Designing a nanobody against an ABM domain-containing protein from Dermatophilaceae

The nanobody covered a patch of the target, an ABM domain-containing protein from Dermatophilaceae, made of helical surface, neighbouring strands and a short loop. None of the structures or effects described here was tested experimentally; all were predictions from computer models.

Target sequence: MTSFYAEFTAAAGREDDCARLVADYTQATRAEEGCVVFEPYVERDRPRRYFIYEVYEDDQAFADHVASPHGVQFNEQLGDVIEEDASRLKFLDRPPLND

Starting nanobody: EVQLQASGGGLVQAGGSLRLSCAASGRISEDGAMAWFRQAPGKEREFVTAILLGPNIKSYTDSVKGRFTISRDNAKNTVYLEMNSLKPEDTAVYYCATLEDFRGANFLDPDDYDYWGQGTQVTVSS

Modelled complex:
């Protein structure tokens, strides 16, 4: 499984635009056969700060997601409504758990 | 600006192996991708494989899965394509390419790539 989180901050005055993009993206991404988890959140004390937890079946499923029309469109449009240049992706591994 | 030099092509018999190299002359962003495309005579350039550099995530077209392996040598800014169990239908000019940011691009689409190498010929005889 390929796991990561995405972070970005909606620009002041663009909160509604950012929320709309994330809502549309969530719907399209959850419809992908290879999407296991797609869960957007905002920080309670910083509601313009997004955190999206994502899991795809494998690296190929993630690659297909990135190259999808909705993936390309989202990333192009997101840059216009956030403080950062693009979402920041942080890829995750399961830690060794000593059952 | 990045310049790419592809090498390692040649003539091999079916079932044989080759290793292609793509050396980059400049820094490639960890947000980017490096890919191999191929073009057989009379056909369109087609996606073979890519590596998404930061996460080290690899994607393969179905016809090469299990036979081809992409890898990267960060110390040398070089990407390799290990080609095993070669078939006559793998005969093509192989091109390496880079794109700066995979997050806003379709890395399967050759039109989304920013820089291209000159290509190296692979010929697989029966």

Numbering is sequential along each chain and follows no antibody scheme. At the start, the binder's CDR2 loop met target D59, Q60 and F62 in a helix and F91 in a strand. Its CDR3 loop covered the target's helical A63, V66, A67 and N75, loop residue S87 and strand residue L89. Each candidate carried one replacement in the binder and was compared with the current lead, the best design up to that point.

1. F107→Y added a hydroxyl to a CDR3 ring that rested on target A63, V66 and A67. Following this replacement, the target was predicted to be bound far better than by the starting design. The tyrosine stayed against A63 and A67 and hydrogen-bonded to the backbone of A63, which probably helped anchor it on the helix. This candidate became the current lead.

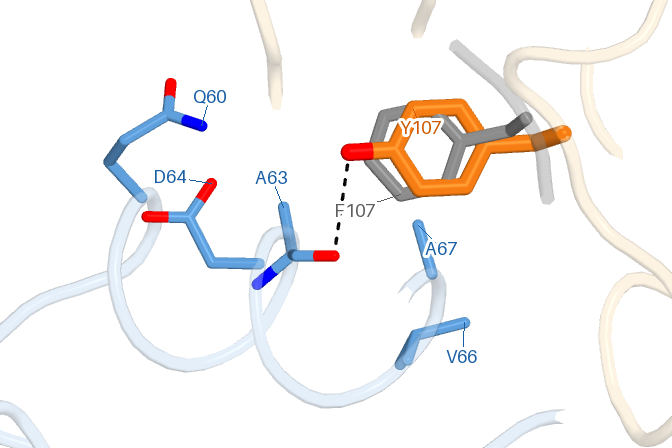
F107→Y beside target A63, V66 and A67, with the old side chain in gray, the new one in orange and target residues in blue. In every panel, a dashed line is a polar contact in that particular model; the discussion ignores those that don't recur across predictions.

2. Y107→S removed the ring that lay on target A63 and A67 but kept a hydroxyl. Predicted affinity worsened greatly. Serine made no lasting contact, and binder S59 lost its hydrogen bond to target Q60, although binder N106 settled against target A67. A hydroxyl apparently offered little without the ring's reach and surface.

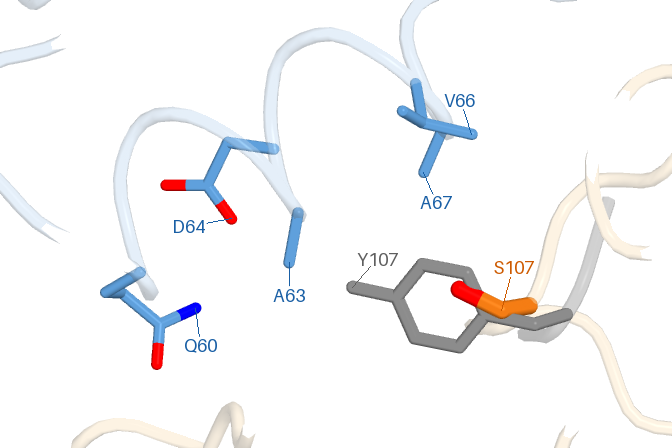
Y107→S with target A63, V66 and A67.

3. S59→R changed the CDR2 serine that hydrogen-bonded to target Q60. What followed in the model was impaired binding. Arginine lay against target Q60 and A63 and formed a salt bridge with D64. An exposed charge pair competes with water, and this one may not have repaid the lost hydrogen bond and the ordering of a long side chain.

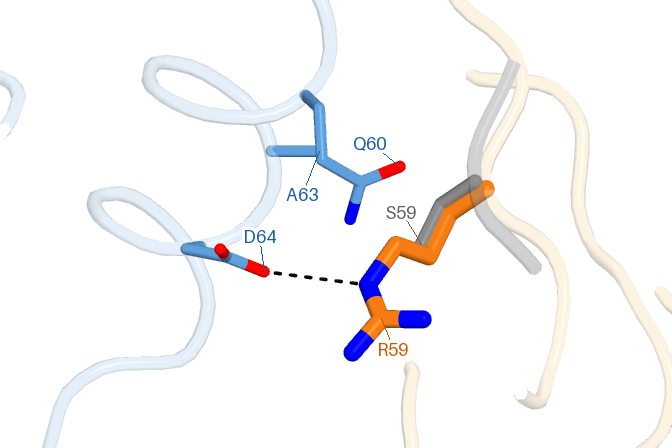
S59→R with target Q60, A63 and D64.

4. Y107→W put a larger ring system where tyrosine touched target A63 and A67. This binder was predicted to bind far more weakly than the current lead. Tryptophan kept only the packing against A63, without the hydrogen bond, suggesting that ring shape mattered more than size.

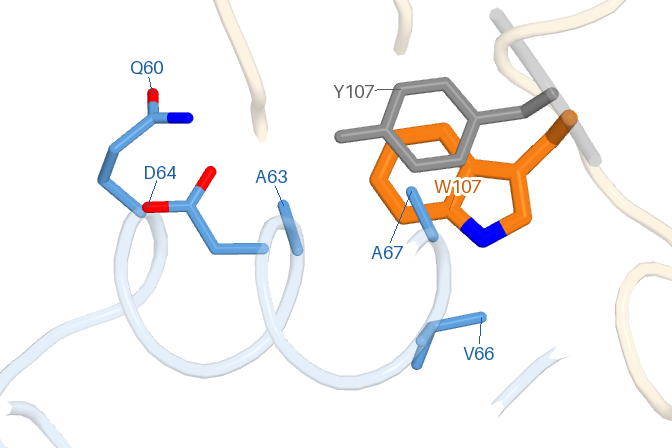
Y107→W near target A63, V66 and A67.

5. S59→N exchanged the hydroxyl bonded to target Q60 for an amide. With this replacement, the target was expected to be bound far worse. Asparagine still bonded to Q60 and also touched target A63, but binder I57 lost contact with target F91. Fitting the larger group may have shifted CDR2.

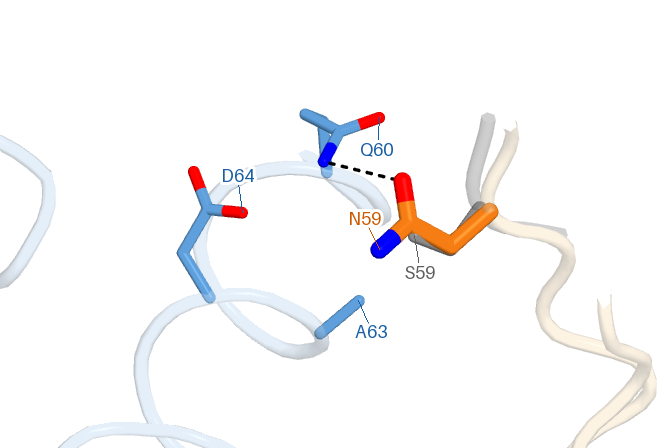
S59→N beside target Q60, A63 and D64.

6. L108→D placed a negative charge where a CDR3 leucine leaned on target A67. Computed affinity fell sharply. The model gave no reliable pose, so contacts could not explain the result, though a carboxylate is generally a poor partner for alanine's methyl group.

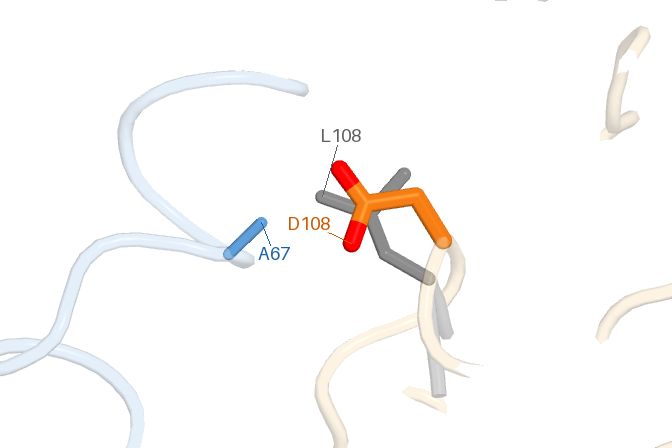
L108→D with target A67.

7. S59→Y replaced the small hydrogen-bond partner of target Q60 with an aromatic residue. The predicted consequence was a large impairment. Tyrosine lay against target Q60 and A63 and bonded to D64 instead. As with arginine and asparagine, added contacts brought no benefit, perhaps because the position had little room.

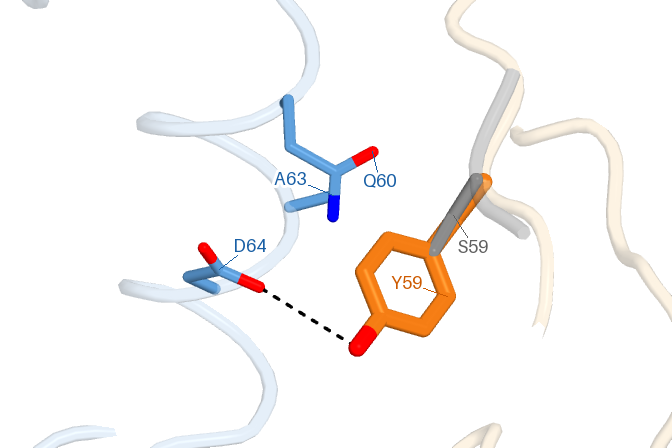
S59→Y near target Q60, A63 and D64.

8. R103→G removed a CDR3 side chain that lay along target A86 and L89 and hydrogen-bonded to the backbone of S87. This binder was modelled as binding more weakly than the current lead. Glycine made only a backbone hydrogen bond to target N75. Arginine's length and polar tip probably served to hold the target's loop and strand.

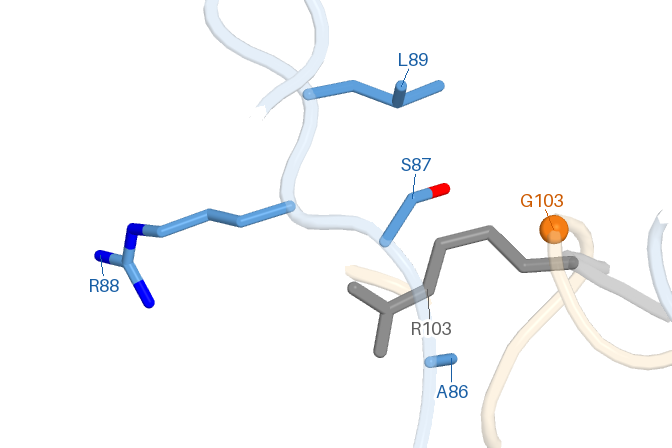
R103→G with target A86, S87, R88 and L89.

9. L52→I moved the branch point of a CDR2 side chain resting on target F62. Afterwards, the target was predicted to be bound about as well as by the current lead. Isoleucine only grazed F62, while binder F102 gained contact with that ring, possibly compensating. The lead kept leucine.

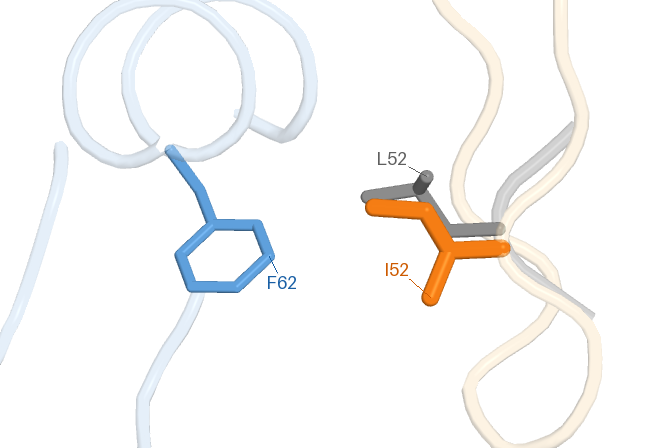
L52→I beside target F62.

10. L52→F put an aromatic ring in place of the same leucine on target F62. Predicted affinity improved greatly. Phenylalanine spanned target F62, A63 and V66, while binder F102 gained packing against target F62 and binder R103 against target N75. Fuller coverage of the nonpolar helix face probably outweighed the loss of the hydrogen bond from binder Y107 to target A63. This candidate, carrying F52 and Y107, became the current lead.

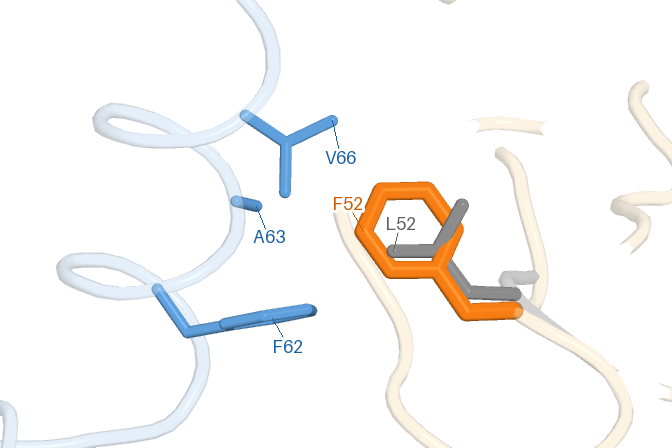
L52→F with target F62, A63 and V66.

11. F52→M swapped the ring covering target F62, A63 and V66 for a flexible chain. What followed was weaker computed binding. Methionine reached the same residues and binder Y107 regained its hydrogen bond, but binder R103 no longer lay against target N75. A flat, rigid ring may have filled the space at a lower cost in flexibility.

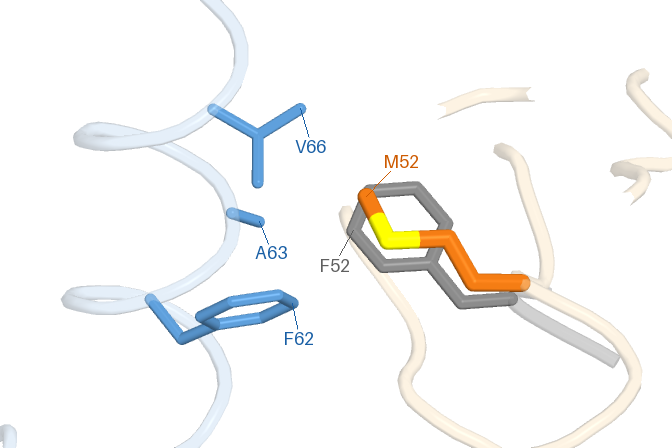
F52→M near target F62, A63 and V66.

12. G104→F added a ring to a CDR3 glycine that only brushed target V72, N75 and E76. This binder was predicted to bind about as strongly as the current lead. The ring lay on target N75, E76 and A86, and the backbone of binder R103 bonded to N75. Covering a largely polar surface perhaps earned little, and the lead kept glycine.

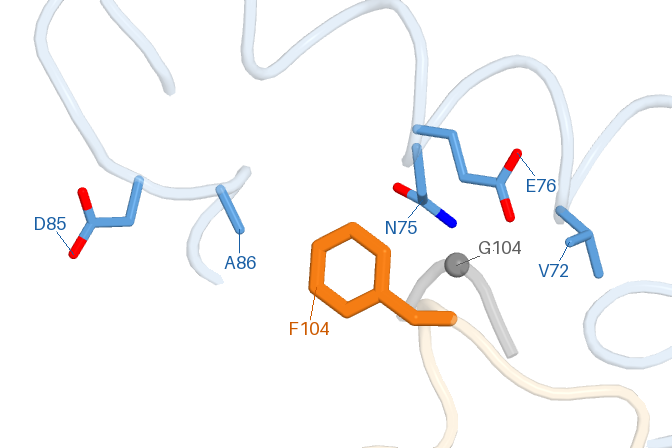
G104→F with target V72, N75, E76 and A86.

13. N106→L put a nonpolar side chain at a CDR3 position in slight contact with target A67 and V72. Following it, the target was expected to be bound far worse. Leucine settled on V72, and binder Y107 bonded to target A63 and reached V66. However, binder F52 lost target V66 and binder R103 lost target N75, so a local gain may have disturbed the wider fit.

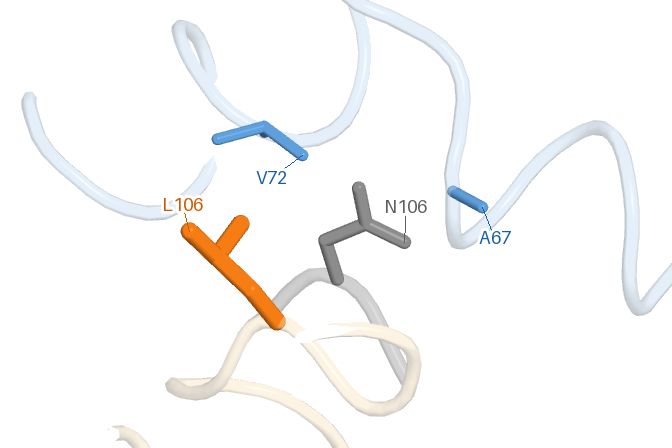
N106→L beside target A67 and V72.

14. F102→Y added a hydroxyl to the CDR3 ring touching target F62, V66 and L89. Modelled affinity was roughly maintained. Tyrosine kept only V66, so the contacts did not explain why it was tolerated. The lead retained phenylalanine.

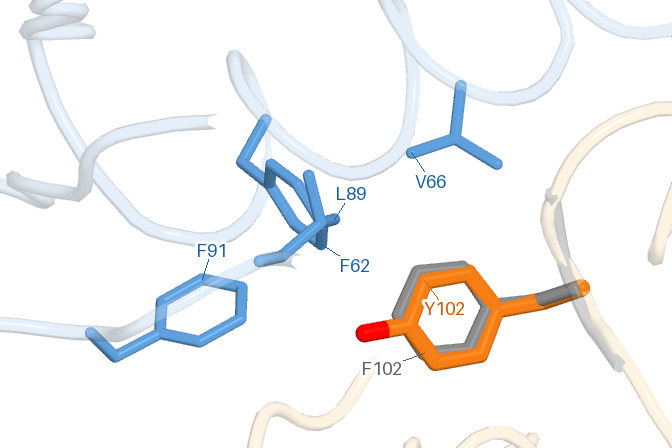
F102→Y with target F62, V66, L89 and F91.

15. L108→M exchanged the leucine on target A67 for an unbranched nonpolar residue. The prediction was essentially no net effect on binding. Methionine scarcely reached A67, which, taken with the aspartate result, suggested that nonpolar character mattered more here than close packing. Leucine stayed.

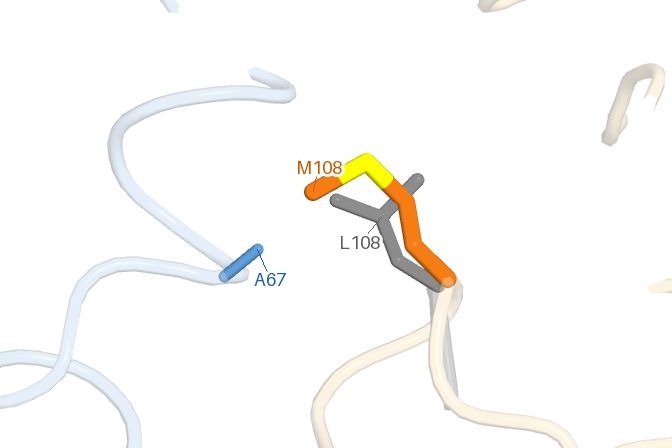
L108→M near target A67.

16. S59→G removed the side chain bonded to target Q60. This binder was computed to bind more weakly than the current lead. Glycine only skimmed target Q60 and A63. Binder K65 and the backbone of binder Y60 engaged Q60, and binder Y107 regained its bond to A63, but these apparently did not make up for serine's hydroxyl.

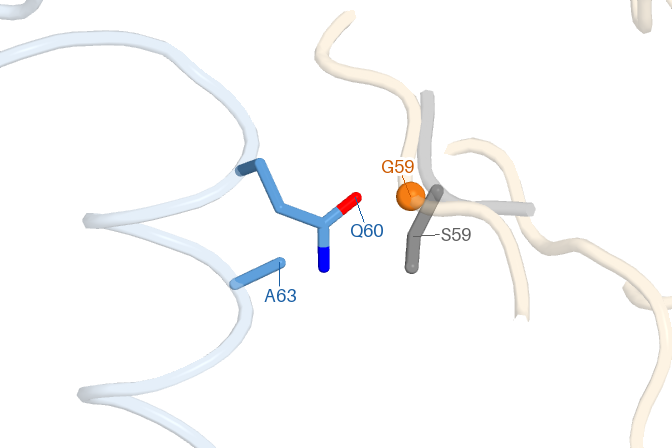
S59→G with target Q60 and A63.

17. I57→T put a smaller, polar residue where a CDR2 isoleucine touched target D59, F62 and F91. After this replacement, the target was predicted to be bound far worse. Threonine kept only D59, although binder P55 gained contact with target F62. The likely cause was the loss of a nonpolar bridge between the target's two aromatic rings.

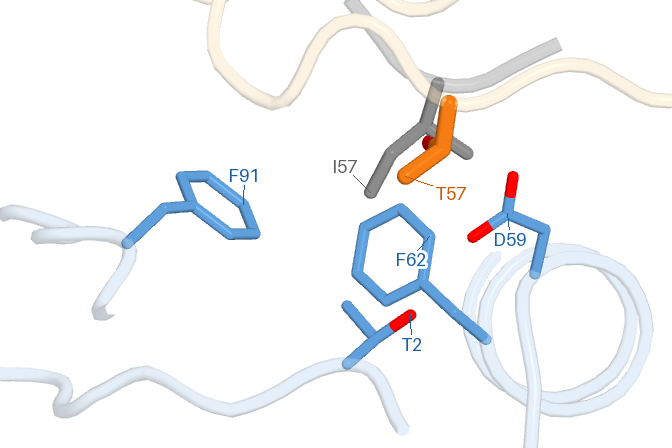
I57→T beside target T2, D59, F62 and F91.

The best design overall was candidate 10, carrying L52→F/F107→Y, and it was predicted to bind far better than the starting nanobody.

Final sequence: EVQLQASGGGLVQAGGSLRLSCAASGRISEDGAMAWFRQAPGKEREFVTAIFLGPNIKSYTDSVKGRFTISRDNAKNTVYLEMNSLKPEDTAVYYCATLEDFRGANYLDPDDYDYWGQGTQVTVSS

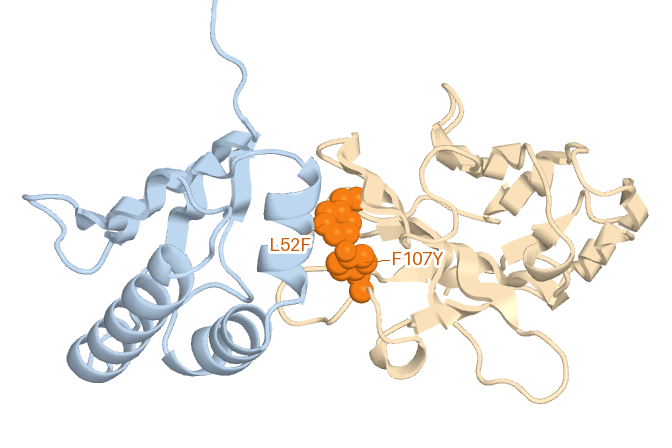
The whole final complex, with the target in pale blue, the binder in pale orange and the side chains of L52→F/F107→Y as orange spheres.

The predictions favored aromatic residues on the target's nonpolar helix face: phenylalanine at binder position 52 over target F62, A63 and V66, and tyrosine at binder position 107 over target A63 and A67. That tyrosine's hydrogen bond was absent from the best design and so appeared dispensable. The models also favored nonpolar binder I57 bridging target F62 and F91, small polar binder S59 bonding to target Q60, and long binder R103 reaching target S87 and L89. Binder position 102 accepted phenylalanine or tyrosine, 104 glycine or phenylalanine, and 108 leucine or methionine.

In the binder, the predictions disfavored larger residues or glycine at 59, serine or tryptophan at 107, methionine in place of the ring at 52, threonine at 57, glycine at 103, leucine at 106 and aspartate at 108. A new contact alone was a poor guide to predicted binding, since several came at the expense of packing elsewhere in the interface.